The target was 50S ribosomal protein L34e from a Candidatus Bathyarchaeota archaeon.

Target sequence: MMGITIVEYWPKSRFKVPNPVCDLCSTPLTDFPAPVVIHPFDYIMMRFMGNRLVGGYIMRGGLAMCRKCFETVMKELREKGETIIER

Starting nanobody, numbered sequentially along the chain: EVQLVESGGGLVQPGGSLRLSCAASGRTFLVYTMAWFRQAPGQEREFVAGISPKGDSTLYADSVRGRFTNSRDNSKNTLYLQMNSLRAEDTAVYYCAAEFRLFGPLPFRVSSIDYWGQGTLVTVSS

Folding the sequences together gives this model.
């Protein structure tokens, strides 16, 4: 069974703080546009309801990542057979 | 692959405290949702506490809420369980667990855990 994960790339101006950080390791993001990994449900909610957290501790409206964390996450997603949709 | 090694278990009196540690090695610790499970003799392994990859969200079993604190130090690749106000019912082998799960609500299920530690024994007795 495959799940779906959305990846967007956000310019610095889209972040609501002046010095955004990686949501996994807290390292400041230096390369823009930066990858943001999004659950399909949150993707729909973000486009129609605005950026907000949904549900438990994992749902945050998107996880911004530095290059190292993003590469690791993408490797894990591919190994688990996840369908990745880049926008 | 991830290797998990628990430590900090031991014998403690009721009302006492212990702090468990779980050292992780291998793939990047930062991308895993981490959890503690425990297994008392004759019982099934049960969820105790979970914590998101960033460490900003936690979930606790009702039996430990208010007494246990799950935390992680991603710079040291270490997961912690601070156990206060310990009771005889808390006697168990405690297991560190890792699941690659970026999204979705808890609770954790034993079948969805990707990596387990070997366990550390906590005995609460007079």
């Amino acid at each position: 069974m495959m799940g779906i994960t959305i990846v967007e790339y956000w310019p610095k101006s889209r972040f609501k703080v002046p010095n955004p950080v990686c949501d996994l390791c807290s390292t400041p993001l230096t390369d823009f546009p930066a990858p943001v990994v999004i659950h399909p449900f949150d993707y729909i909610m973000m486009r129609f309801m605005g950026n907000r957290l949904v549900g438990g501790y994992i749902m945050r409206g998107g996880l911004a990542m530095c290059r190292k964390c993003f590469e690791t996450v993408m490797k894990e997603l591919r190994e688990k057979g996840e369908t990745i949709i880049e926008r | 692959e991830v290797q998990l090694v628990e430590s900090g278990g031991g014998l403690v009196q009721p009302g006492g405290s212990l702090r468990l540690s779980c050292a992780a090695s291998g793939r990047t610790f930062l991308v895993y949702t981490m959890a503690w499970f425990r297994q008392a003799p004759g019982q099934e392994r049960e969820f105790v506490a979970g914590i998101s990859p960033k460490g900003d969200s936690t979930l606790y079993a009702d039996s430990v809420r208010g007494r246990f604190t799950n935390s992680r130090d991603n710079s040291k690749n270490t997961l912690y369980l601070q156990m206060n106000s310990l009771r005889a019912e808390d006697t168990a082998v405690y297991y560190c667990a890792a699941e690659f799960r970026l999204f979705g609500p808890l609770p954790f299920r034993v079948s969805s855990i990707d990596y387990w530690g070997q366990g550390t024994l906590v005995t609460v007795s007079s």

All structures and binding outcomes described here were computed rather than measured.

## Trial 1: L30S

The replacement L30S shortened a CDR1 leucine that lay against target C25. The result was a large predicted gain, and the variant became the incumbent, the design to beat. S30 still touched C25, and binder Y115 now met target E76. A small, polar side chain probably fitted more easily beside this target loop.

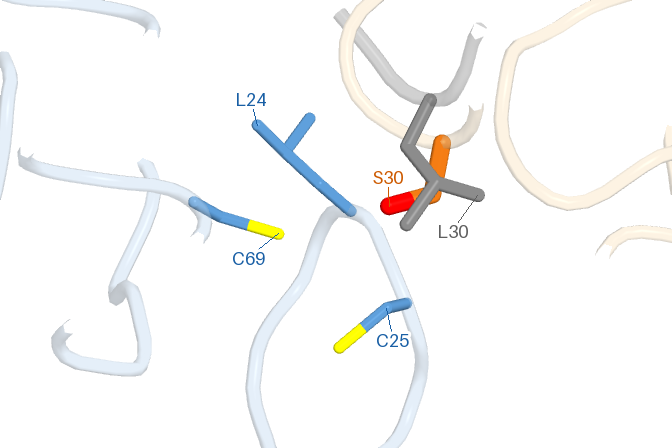
L30S beside target L24, C25 and C69, with the old side chain gray, the new one orange and target residues blue. In every panel, a dashed line is a polar contact in that particular model; the text counts only contacts that most of the models share.

## Trial 2: L102M

In CDR3, L102M put methionine in place of a leucine touching target L63 and V73. The variant was a poorer predicted binder. M102 kept V73 but traded L63 for M65, suggesting that an unbranched chain fitted this hydrophobic patch less well.

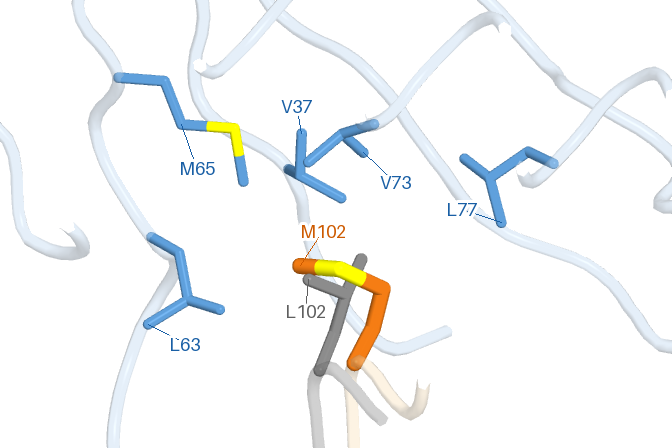
L102M among target V37, L63, M65, V73 and L77.

## Trial 3: L102I

L102I exchanged the same leucine, which bridged target L63 and V73, for its isomer. A predicted loss followed. I102 retained only V73, perhaps because branching nearer the backbone left less bulk within reach of L63.

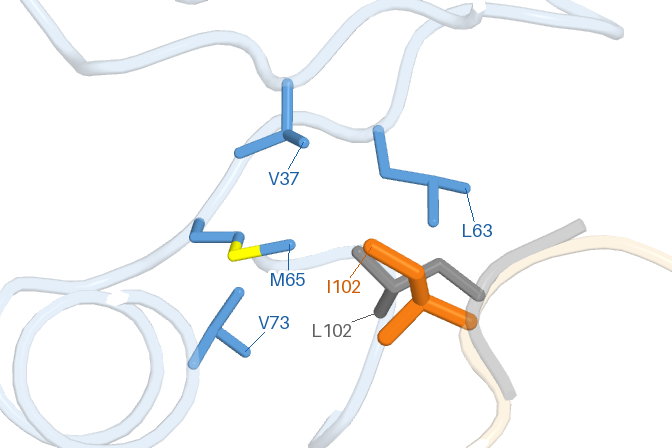
L102I with target V37, L63, M65 and V73.

## Trial 4: L102V

L102V shortened the side chain between target L63 and V73. By the model, this variant was less likely to bind, so leucine stayed. Valine only grazed target V37, L63, V73 and L77, and binder T28 lost contact with target K68. Hydrophobicity without leucine's shape and reach appeared insufficient.

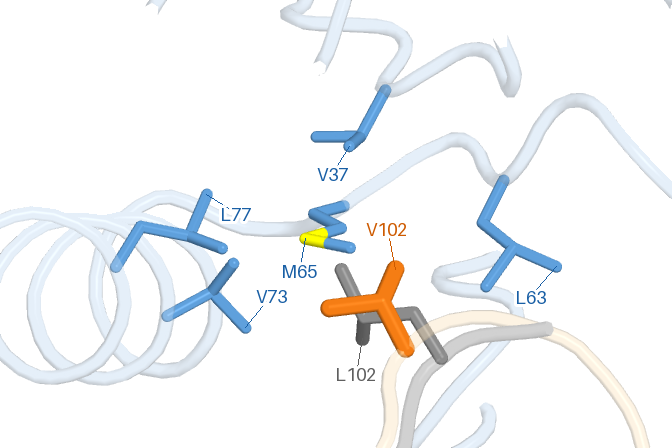
L102V near target V37, L63, V73 and L77.

## Trial 5: F103K

Binder F103 rested on target V37, I38, H39 and L63, and F103K replaced its ring with a flexible, charged chain. The predicted loss was large, and the binder could not be placed reliably. Burying a charge against this mostly nonpolar surface was probably costly.

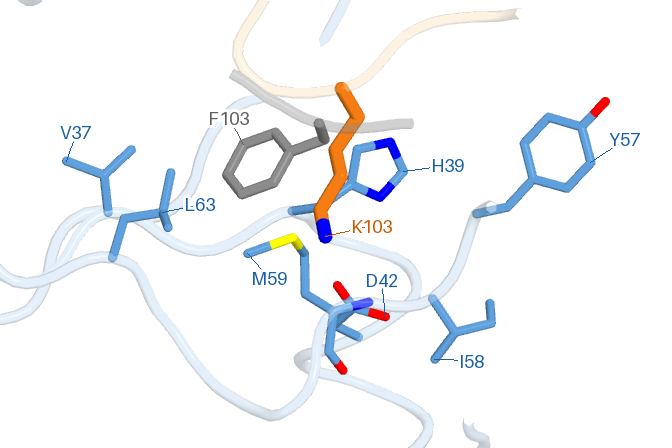
F103K laid onto the earlier design's pose, near target V37, H39, D42 and L63.

## Trial 6: G104I

G104I added a branched side chain at a CDR3 glycine that had no stable contact with the target. It made a poorer predicted binder. Isoleucine formed no lasting contact either, so the contacts left the result unexplained. The loop may have needed glycine's backbone freedom.

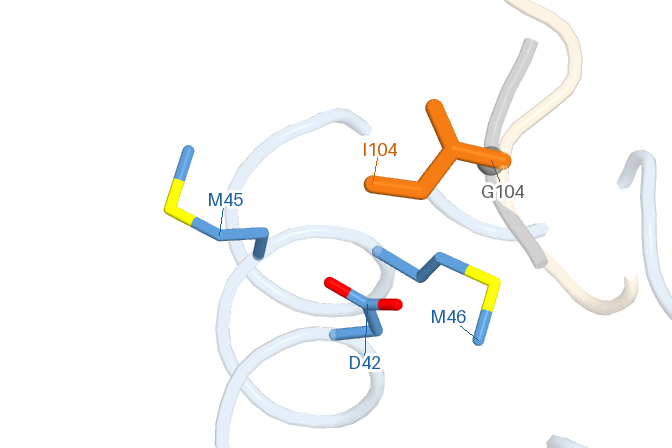
G104I near target D42, M45 and M46, with the old binder laid onto the new pose.

## Trial 7: K54R

In CDR2, K54R preserved the positive charge of a lysine lying against target D23. Predicted binding was essentially unchanged, and the incumbent kept its lysine. Arginine touched target L24 as well as D23, but the added contact brought no evident benefit.

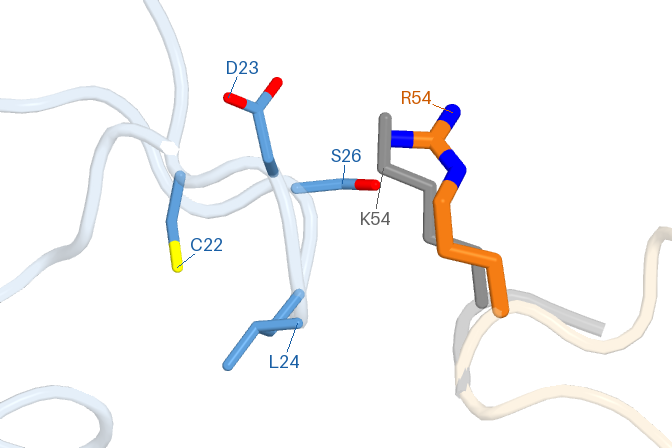
K54R beside target C22, D23, L24 and S26.

## Trial 8: S30Y

S30Y introduced an aromatic ring where the binder's serine touched target C25. The model made this variant far less likely to bind. Tyrosine spread over target L24, C25 and C69, while binder T28 and Y115 lost their packing against target K68 and E76, respectively. As with the original leucine, bulk here seemed to disturb the fit elsewhere.

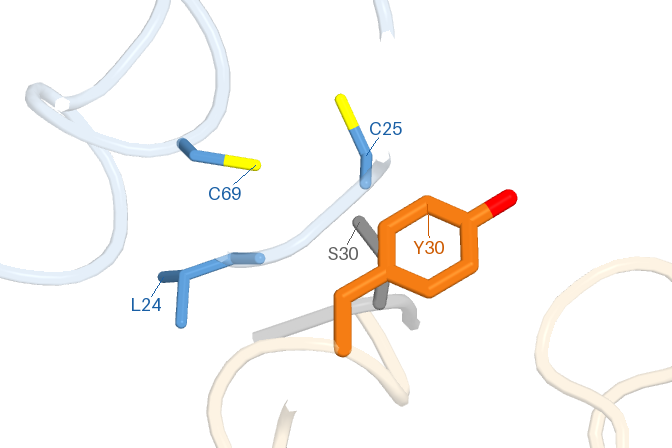
S30Y with target L24, C25 and C69.

## Trial 9: Y32W

Y32W enlarged a CDR1 tyrosine that lay against target T72 and E76 and hydrogen-bonded to E76. A large predicted loss resulted, with no dependable binding geometry. The broader indole probably could not reproduce tyrosine's fit and hydrogen bond on the target helix.

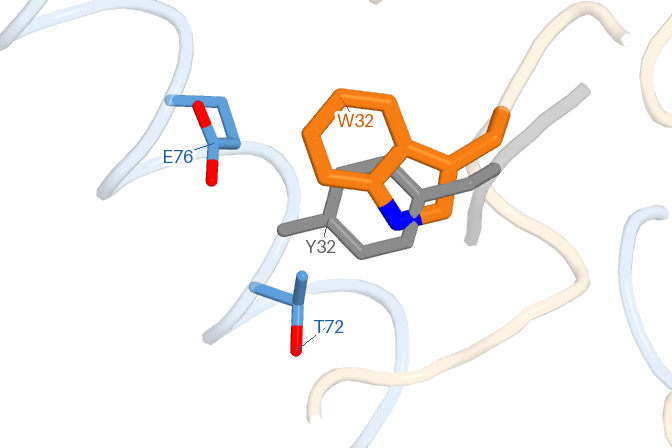
Y32W beside target T72 and E76.

## Trial 10: R27L

R27L removed a CDR1 arginine that formed salt bridges with target E76 and E79 and touched T72 and the like-charged K75. The variant was a far poorer predicted binder, and its placement was uncertain. Losing the salt bridges likely outweighed any relief of repulsion from K75.

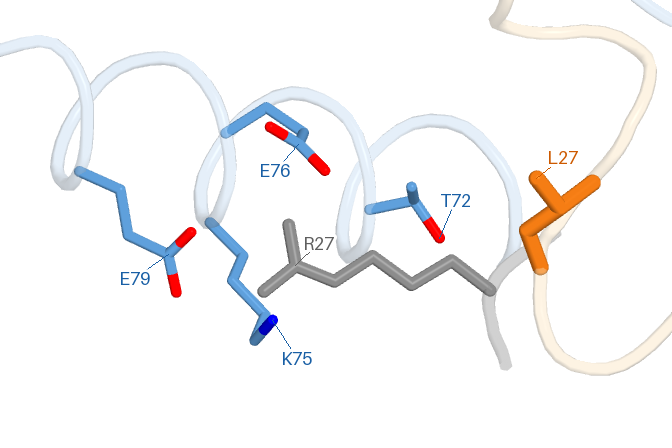
R27L near target T72, K75, E76 and E79.

## Trial 11: F100N

The ring of binder F100 lay along target V73, E76, L77 and K80, and F100N substituted a small polar amide. This brought a large predicted loss, and no trustworthy complex emerged. Asparagine presumably could not cover the nonpolar surface of the helix, to which even charged residues can contribute their carbon chains.

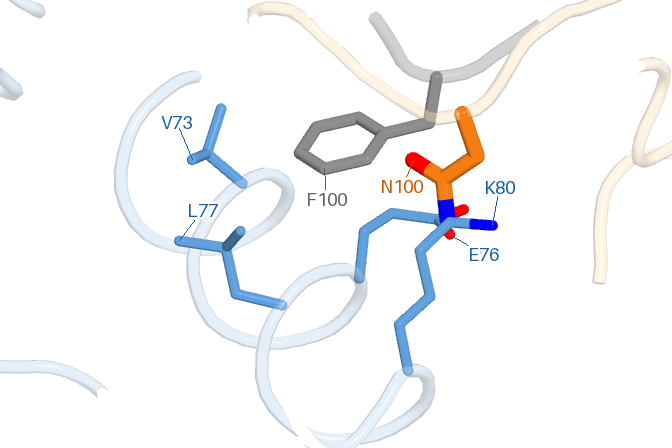
F100N laid onto the earlier design's pose, with target V73, E76, L77 and K80.

## Trial 12: Y32L

Y32L put an aliphatic side chain in place of the tyrosine that touched target T72 and hydrogen-bonded to E76. Binding became far less likely, by the model. No reliable pose was available to inspect, but leucine's lack of both ring and hydroxyl was a plausible cause.

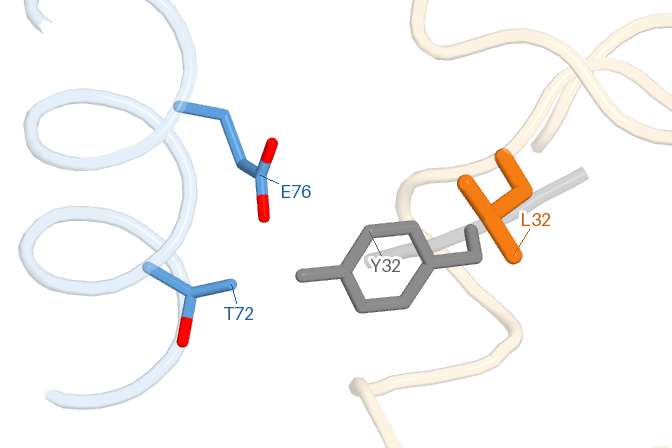
Y32L with target T72 and E76.

## Trial 13: P53R

P53R replaced a CDR2 proline that touched target L24. The variant was a better predicted binder and became the incumbent, with S30 retained. Arginine also touched L24 and formed no salt bridge, so the contacts did not explain the gain. Releasing proline's backbone constraint may have helped.

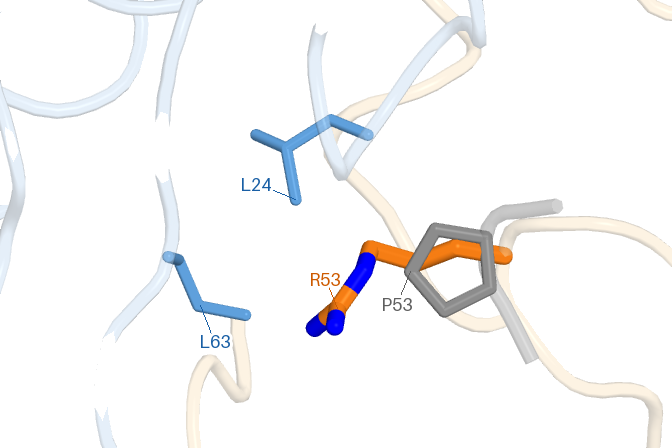
P53R near target L24 and L63.

## Trial 14: S112T

S112T added a methyl group to a CDR3 serine with no persistent target contact. The prediction stayed about level, and serine was kept. Threonine likewise found no steady partner, and a new backbone hydrogen bond between binder T28 and target T72 gave no apparent advantage.

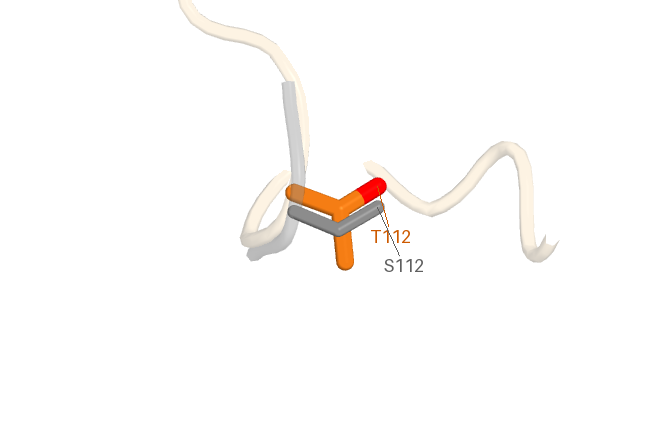
S112T, with no target residue close enough to be drawn.

## Trial 15: Y32F

Y32F removed only the hydroxyl from the tyrosine that rested on target T72 and E76 and hydrogen-bonded to the latter. The predicted loss was large. Phenylalanine still lay against both residues but lacked the hydrogen bond, which pointed to the hydroxyl as a major part of tyrosine's contribution.

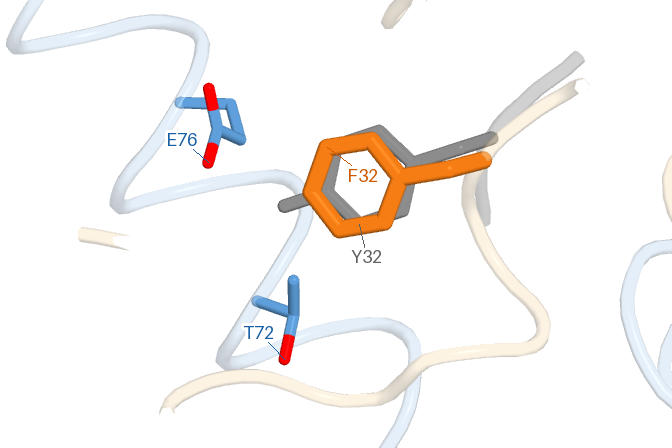
Y32F beside target T72 and E76.

## Trial 16: F100I

F100I exchanged the ring covering target V73, E76, L77 and K80 for a branched aliphatic group. It gave a far poorer predicted binder whose position on the target was unresolved. Together with F100N, this suggested that the site needed a broad aromatic face as well as hydrophobicity.

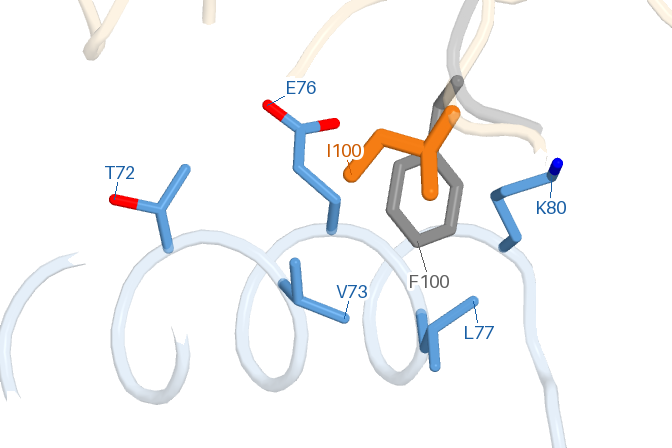
F100I among target T72, V73, E76, L77 and K80.

## Trial 17: P107T

P107T replaced a CDR3 proline that made no lasting contact with the target. It produced a predicted gain and joined S30 and R53 in the incumbent. Threonine had no stable target contact either, so any reason was indirect, perhaps a change in the loop's shape or flexibility.

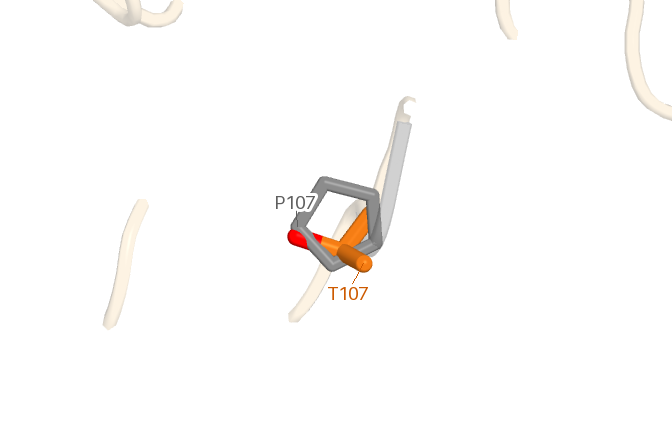
P107T, with no target residue near enough to show.

## Trial 18: Y32W

Y32W was tried again in the new incumbent, where tyrosine still touched target T72 and hydrogen-bonded to E76. Again the predicted loss was large, and tyrosine stayed. This time the complex could be modelled: W32 touched only E76, without the hydrogen bond. Binder R27 lost its E76 salt bridge and its packing on target T72 and K75, although binder S30 gained a hydrogen bond to the backbone of target L24. The larger ring apparently unsettled neighboring contacts along the helix.

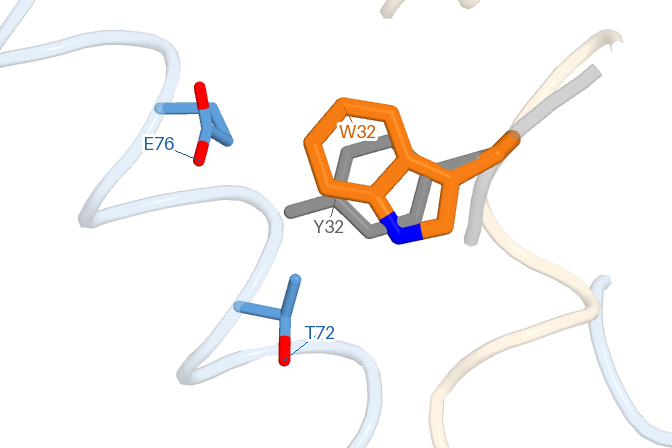
Y32W with target T72 and E76.

## The final design and the target's preferences

The best design carried L30S, P53R and P107T and was a far better predicted binder than the start, with a confidently modelled interface.

Final sequence: EVQLVESGGGLVQPGGSLRLSCAASGRTFSVYTMAWFRQAPGQEREFVAGISRKGDSTLYADSVRGRFTNSRDNSKNTLYLQMNSLRAEDTAVYYCAAEFRLFGPLTFRVSSIDYWGQGTLVTVSS

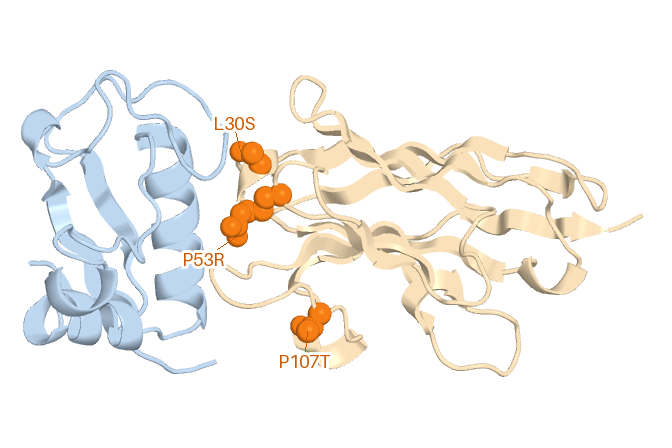
The whole final complex, with the target pale blue, the binder pale orange and the side chains that differ from the start as orange spheres.

The predictions favored a binder that gripped the target helix with both polar and nonpolar groups. In CDR1, this meant arginine at 27 to pair with target E76 and E79, and tyrosine at 32 to offer E76 a hydroxyl. In CDR3, it meant phenylalanine at 100 along the helix, leucine at 102 among target L63, V73 and L77, and phenylalanine at 103 over target V37, I38, H39 and L63. Binder T28, V31 and Y115 added contacts, and D114 paired with target K80, though none of these was varied.

The model also preferred a small serine at binder position 30 and, for less clear reasons, arginine at 53, glycine at 104 and threonine at 107. It disfavored bulk at 30, loss of the charge at 27, departures from leucine's shape at 102, removal of the rings at 100 and 103, and every substitute tried for Y32.